A proline, set in a loop between a histidine and a tyrosine, is the most distinctive residue of this site on the divalent-cation tolerance protein CutA from Alcaligenes endophyticus. The binder is a nanobody with three binding loops, CDR1 to CDR3. All structures and binding effects described here are computed, and none is measured.

Target sequence: MADNEQKNSTYDFSLTINELDSNAVLLVMTTVPDMMLAKRIAHYIVEEGLAACANLGQVGLSMYMWQGELQGSEEVSLTFKTTVARVPELAERLRSLHPYELPELLCVPVLGGYASYIDWVRTSTAAS

Starting binder: EVQLVESGGGLVQAGGSLRLSCVASGISVSRPGLAWYRQPPGNERDWVATIGYKEILYADSVKGRFTVSRDNAKNTLYLQMNSLEPEDTATYYCWDVQTDIWGQGTLVTVSS

This is the structural model for those sequences.
């Protein structure tokens, strides 16, 4: 990890999305350091139609190696249900609100589900 | 190595203004991840504001009255507090979420 703020753009924020139909439903996952922040981010994303809903987890512990040491941080999991077509806008909105220099943003394709639920996600996130 | 030092607290009358400073060392205030929290006497710490990559998020209770700004040359984060109310009385802390380092805090007392 380059700790040398050599450049504000040392991270590559380009999205890599596996080839899926634009209507395919995805789970978009991130973590944030605080429940109130999580609620505020979820509010904006859902209100703006970028996701049909957001699921907020309880505060948990994330563990990872950093500079040779095992670290732990309390975080809140956020999972959005949305479509491929909205992911670029969702990702940019999330990046703009997120306090981490390199926030988690992982997309998990939904293999299937109840037809009415899948349709609800699609209609709730349809571009206008 | 990372240090955050708050200052600017004091006694102010309701309706007044105060500007808090958080001087950082070991990290840059120009990156996202700094936050303001406050702890009212006898209560838990409450979230005040968090600096995201492009936007600063505020708690509803302070939105419109408090403003966060930065001075990159002084490596300092500011909290401008206007229209202060007695409920704003608290010890104010800055926090770097990425390193999990807190400052020691600065006390703000708002008298009615």

Numbering runs sequentially along each chain and follows no antibody scheme. Each candidate is made by editing the incumbent, the best binder so far, and is compared with it. The first incumbent is the starting binder, which has no reliably modelled placement on the target.

## Candidate 1

In this binder, editing proline 32 to leucine in CDR1 and glutamine 98 to glutamate in CDR3 reduces predicted binding. Neither version docks convincingly, so contacts cannot explain the difference. Both edits are dropped.

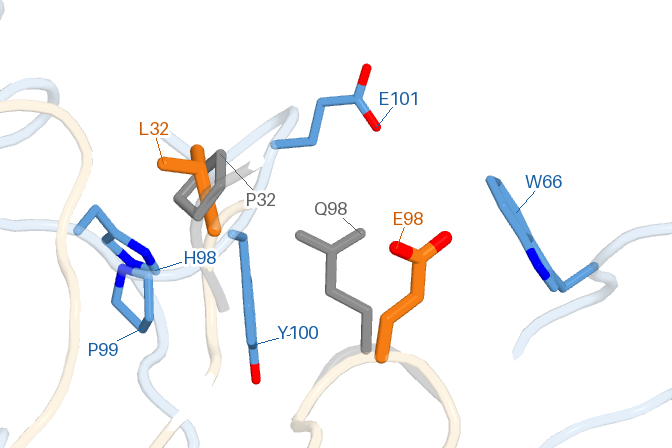
Proline 32 to leucine and glutamine 98 to glutamate, with old side chains in gray, new ones in orange and target residues, including Pro99 and Glu101, in blue. Dashes in these pictures mark polar contacts in a single prediction; the text goes by what most predictions agree on, which may be fewer bonds.

## Candidate 2

Leucine 57 to isoleucine in CDR2, with aspartate 100 to arginine in CDR3, is classed as enhancing predicted affinity. A credible complex now appears. Binder Ile57 rests against target Leu37, Arg40 and Leu97, a largely hydrophobic patch that plausibly suits its branched side chain. Binder Arg100 touches and hydrogen-bonds to target Ser73. Their contributions cannot be separated, and both enter the incumbent.

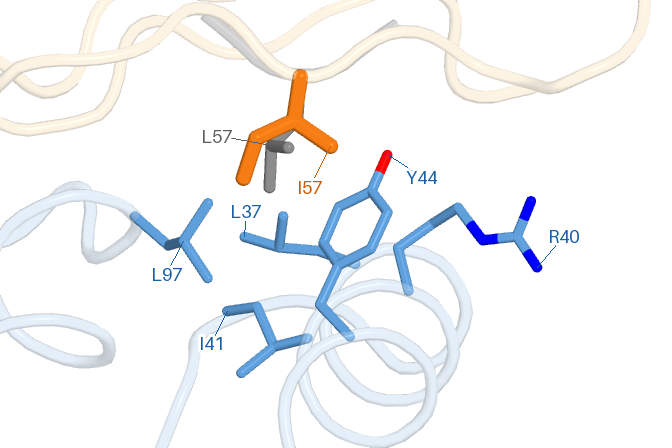
Leucine 57 to isoleucine beside target Leu37, Arg40 and Leu97.

## Candidate 3

According to the prediction, arginine 31 to tyrosine in CDR1 and tyrosine 53 to tryptophan in CDR2 make the binder worse at holding the target. In the incumbent, Arg31 forms a salt bridge with target Glu101, and Tyr53 hydrogen-bonds to target Arg95. The candidate has no dependable placement, perhaps through the lost charge, the bulkier ring or both, and is discarded.

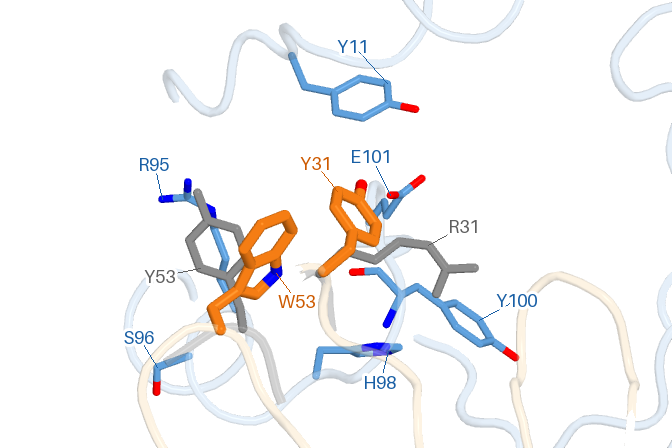
Arginine 31 to tyrosine and tyrosine 53 to tryptophan, overlaid on the incumbent's pose near target Arg95, Ser96 and Glu101.

## Candidate 4

In the arginine 31 to proline variant, the modelled bond with the target is weaker than in the incumbent. Docking becomes uncertain. Like tyrosine, proline cannot form the salt bridge with target Glu101, which suggests that the positive charge is useful, though proline may also distort the loop. Binder Arg31 stays.

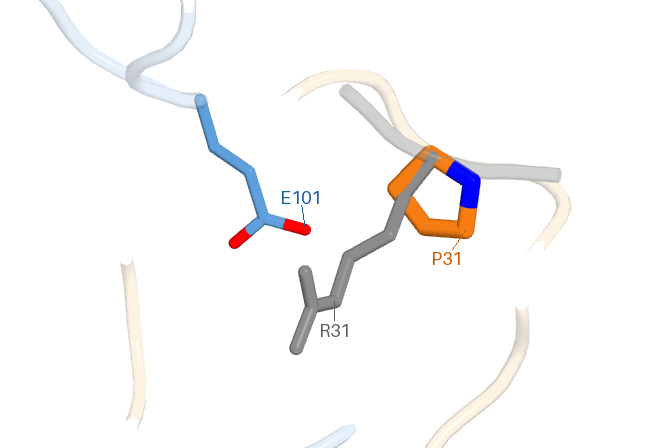
Arginine 31 to proline, overlaid on the incumbent's pose beside target Glu101.

## Candidate 5

Editing glycine 33 to valine in CDR1 greatly reduces predicted binding. The binder's glycine makes a backbone hydrogen bond with target Pro99, whereas the variant finds no clear position. A branched side chain probably obstructs this close approach or disfavors the backbone shape it needs. The glycine is kept.

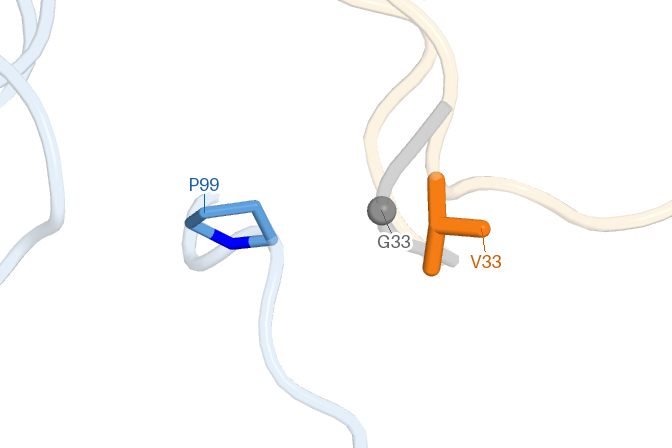
Glycine 33 to valine beside target Pro99.

## Candidate 6

The CDR2 pair isoleucine 51 to leucine and glycine 52 to arginine is classed as strongly reducing predicted affinity. Binder Ile51 only grazes target Pro99, while Gly52 skims the target stretch from Ser96 to Pro99. Arginine may not fit so near that surface, although the leucine could also contribute. The complex is no longer well defined, and neither edit is kept.

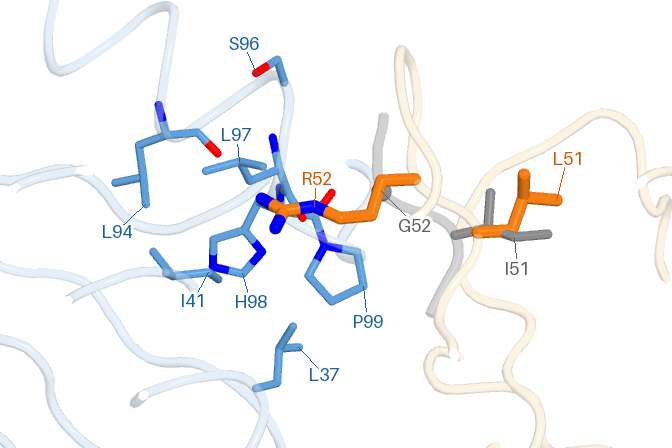
Isoleucine 51 to leucine and glycine 52 to arginine, overlaid on the incumbent's pose near target Ser96, Leu97, His98 and Pro99.

## Candidate 7

The prediction is that glutamate 55 to glutamine in CDR2 makes the binder far worse at holding the target. Binder Glu55 forms a salt bridge with target Arg93, lies against Leu97 and shares a backbone hydrogen bond with Ser96. Glutamine is similar in size but neutral, so the loss of reliable docking points to the charge. The glutamate remains.

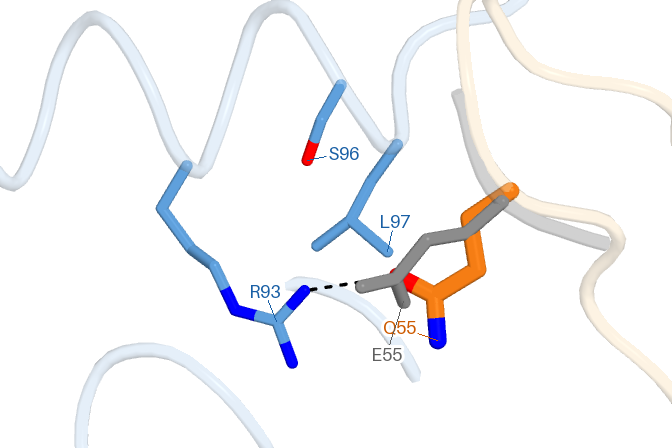
Glutamate 55 to glutamine near target Arg93, Ser96 and Leu97.

## Candidate 8

With lysine 54 to glutamate in CDR2 and arginine 100 to aspartate in CDR3, the modelled bond is much weaker than in the incumbent. The edits remove the salt bridge from binder Lys54 to target Glu92 and the arginine that bonds to target Ser73. No trustworthy complex results. Either charge reversal could be responsible, and both are dropped.

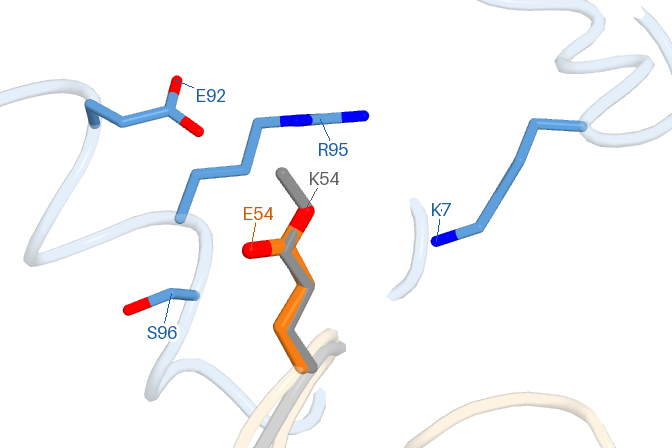
Lysine 54 to glutamate near target Glu92, Arg95 and Ser96.

## Candidate 9

In this binder, threonine 50 to valine and isoleucine 57 to leucine, both in CDR2, sharply reduce predicted binding. Binder Thr50 sits against target Leu37 and Pro99, and Ile57 also contacts Leu37. The edits roughly preserve size, yet the placement becomes uncertain. The threonine hydroxyl or the isoleucine branching may matter, but the contacts do not say which. The incumbent stands.

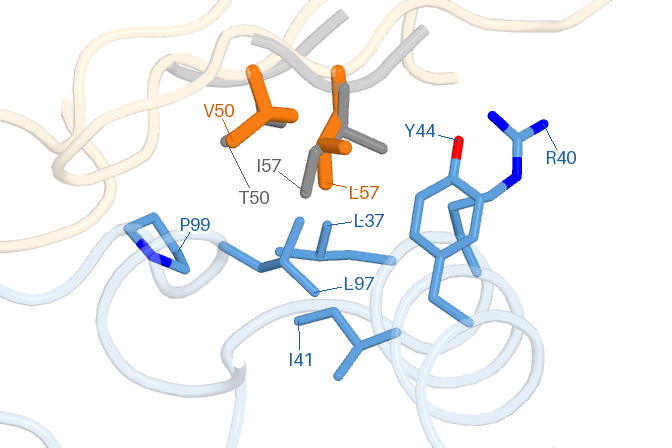
Threonine 50 to valine and isoleucine 57 to leucine near target Leu37, Arg40, Leu97 and Pro99.

## Candidate 10

Glutamate 55 to tryptophan, with arginine 100 to serine, is classed as strongly reducing predicted affinity. The binder gives up its acidic partner for target Arg93 and the long side chain reaching target Ser73, and docks unconvincingly. This agrees with the glutamine result at position 55, though the serine may add to the loss. Both edits are rejected.

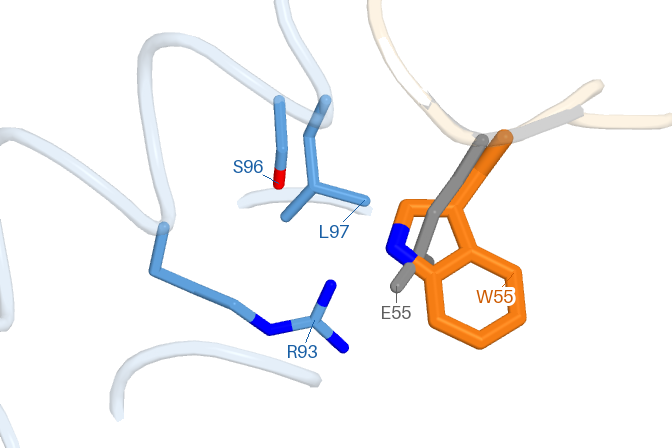
Glutamate 55 to tryptophan near target Arg93, Ser96 and Leu97.

## Candidate 11

According to the prediction, threonine 50 to alanine and tyrosine 58 to tryptophan in CDR2 leave the binder far worse at holding the target. Alanine offers less surface to target Leu37 and Pro99, while tryptophan enlarges a binder residue that only brushes target Arg40. With no settled complex, the cause is unresolved. Neither edit goes forward.

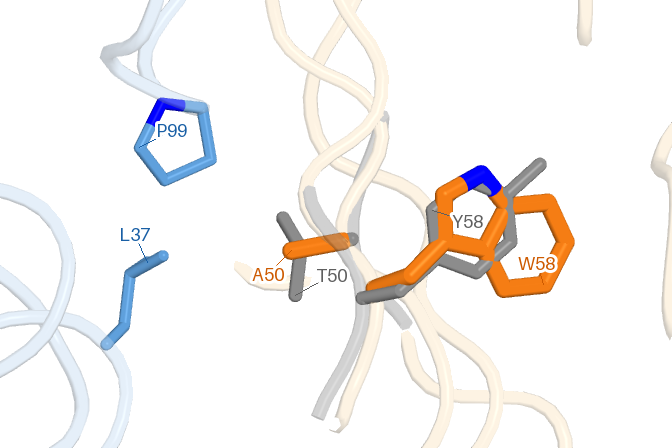
Threonine 50 to alanine and tyrosine 58 to tryptophan, shown with target Leu37 and Pro99.

## Candidate 12

In the tyrosine 53 to asparagine variant, the modelled bond is much stronger than in the incumbent. The binder's tyrosine leans on target Arg95 and Ser96 and hydrogen-bonds to Arg95. Asparagine keeps the Ser96 contact and the main-chain bonds to Ser96 and His98, and its side chain bonds to the target backbone at Arg95, His98 and Tyr100. A short amide that both donates and accepts hydrogen bonds appears to suit this exposed backbone better than a ring. Although binder Gln98 loses its bond to the backbone of target Pro99, this candidate becomes the incumbent.

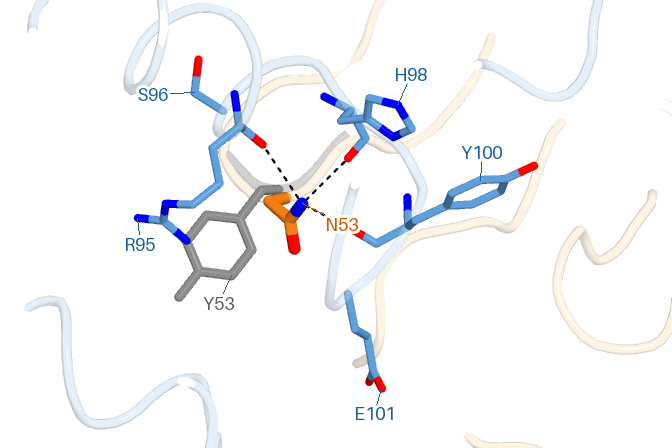
Tyrosine 53 to asparagine among target Arg95, Ser96, His98 and Tyr100.

## Candidate 13

Editing glycine 33 to arginine and threonine 50 to leucine greatly reduces predicted binding. In the incumbent, Gly33 lightly touches target Pro99, and Thr50 meets both that proline and Leu37. Larger side chains may crowd the proline, as valine at position 33 also suggests. The candidate lacks a credible placement and is set aside.

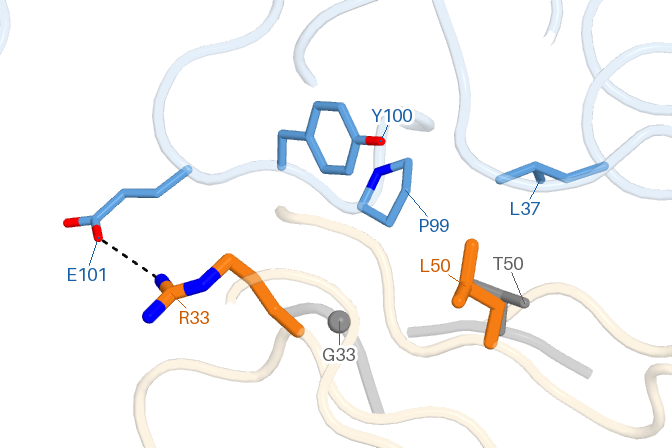
Glycine 33 to arginine and threonine 50 to leucine near target Leu37, Pro99 and Tyr100.

## Candidate 14

Threonine 50 to leucine, with lysine 54 to histidine, is classed as strongly reducing predicted affinity. Here a complex is still modelled, and binder Leu50 contacts target Leu37 and Pro99 as threonine does. Binder His54 keeps the Ser96 contacts but loses lysine's salt bridge to target Glu92, along with its unfavorable closeness to target Arg95.

Elsewhere, binder Ile57 trades target Leu37 for Tyr44, and binder Val97 gains contact with target Pro99. Binder Tyr37 loses its packing against target Asp34, and binder Glu55 loses its backbone bond to target Ser96. These shifts suggest a less favorable seating that cannot be assigned to either edit. Both are dropped.

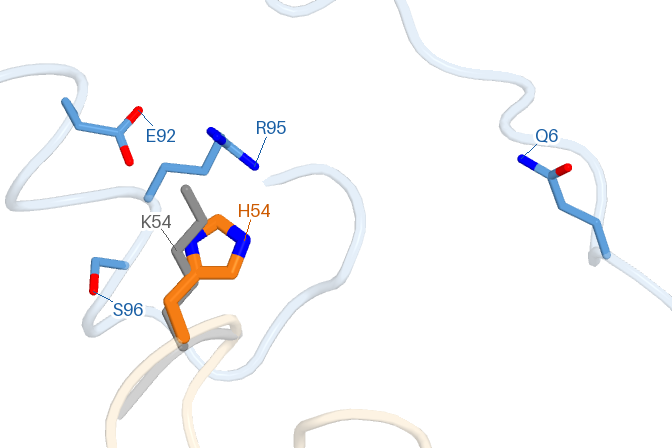
Lysine 54 to histidine near target Glu92, Arg95 and Ser96.

## Candidate 15

The prediction is that glycine 52 to tryptophan and tyrosine 58 to glutamine make the binder far worse at holding the target. Binder Tyr58 has only marginal contact with target Arg40, while Gly52 lies along target Ser96 to Pro99. Docking is unreliable, as with arginine at position 52, so crowding is plausible, though neither edit there is tested alone. The incumbent is unchanged.

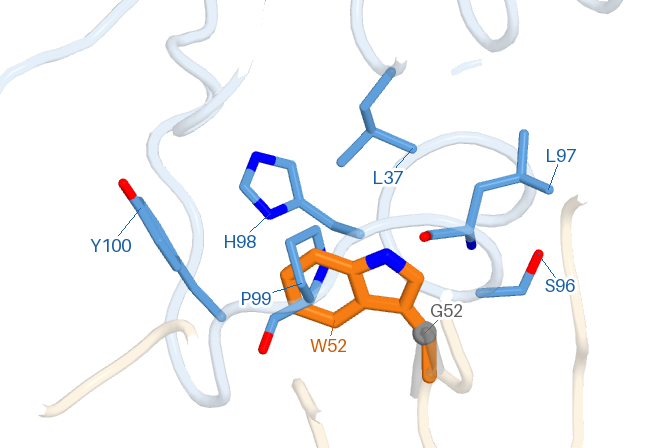
Glycine 52 to tryptophan, overlaid on the incumbent's pose near target Ser96, Leu97, His98 and Pro99.

## Candidate 16

With lysine 54 to aspartate in CDR2 and valine 97 to alanine in CDR3, the modelled bond is stronger than in the incumbent. Binder Lys54 pairs with target Glu92 but sits near the like-charged Arg95. Aspartate reverses this, pairing with Arg95 while lying near Glu92, and keeps the Ser96 contacts. Binder Ala97 retains valine's contact with target Pro33 but loses that with target Tyr100.

The new salt bridge may be better placed, but neither edit is isolated. Glutamate at position 54 fares poorly alongside a different edit, so a general preference for acid is not established. Both edits are carried forward.

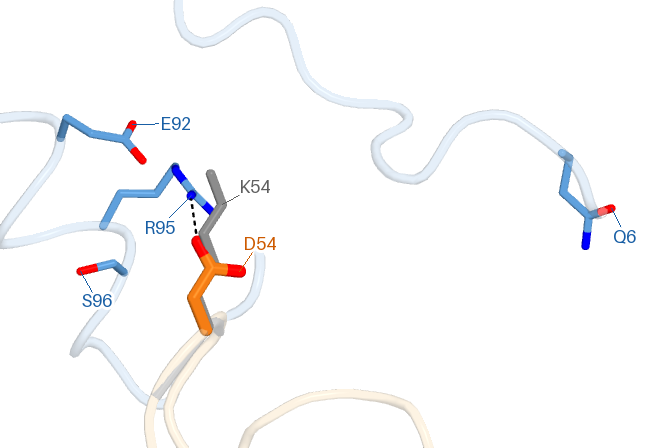
Lysine 54 to aspartate near target Glu92, Arg95 and Ser96.

## The final binder and its site

Candidate 16 is the best overall, carrying Asn53, Asp54, Ile57, Ala97 and Arg100 as its edits. Its predicted binding is far better than that of the starting binder, and its interface is modelled with moderate confidence.

Final binder: EVQLVESGGGLVQAGGSLRLSCVASGISVSRPGLAWYRQPPGNERDWVATIGNDEIIYADSVKGRFTVSRDNAKNTLYLQMNSLEPEDTATYYCWDAQTRIWGQGTLVTVSS

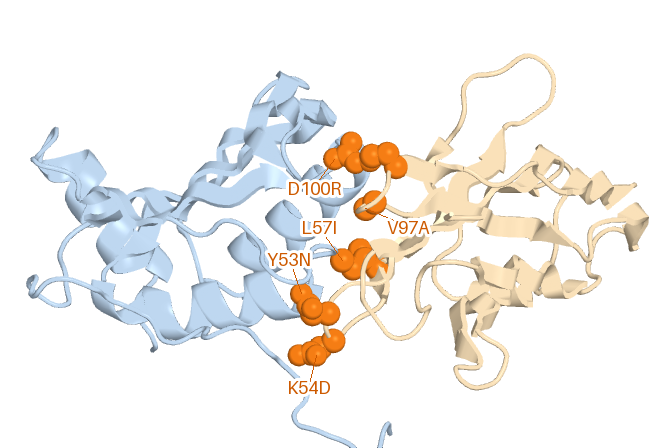
The final complex, with the target in pale blue, the binder in pale orange and side chains that differ from the start as orange spheres.

The predictions favor a binder that fits closely along the target from Arg95 to Glu101. The clearest support, from single edits, is for a small amide at binder position 53 to bond with the target backbone, glycine at 33 beside target Pro99, an acid at 55 for target Arg93, and arginine at 31 near target Glu101.

Paired edits lend weaker support to binder Gly52, to Thr50 and Ile57 against target Leu37, to Asp54 facing target Arg95, to Ala97 against target Pro33, and to Arg100, which ends up touching target Ser73 and hydrogen-bonding to Tyr100 and the Glu74 backbone. The binder's unedited framework completes the interface: Tyr37 bonds to target Asp34, Trp47 covers target Met36, Leu37 and Arg40, and Asp60 forms a salt bridge with Arg40.

The predictions disfavor added bulk at binder positions 33 and 52, aromatic rings at 53, loss of charge at 31 or 55, and replacement of Thr50, although that residue is only ever edited in combination.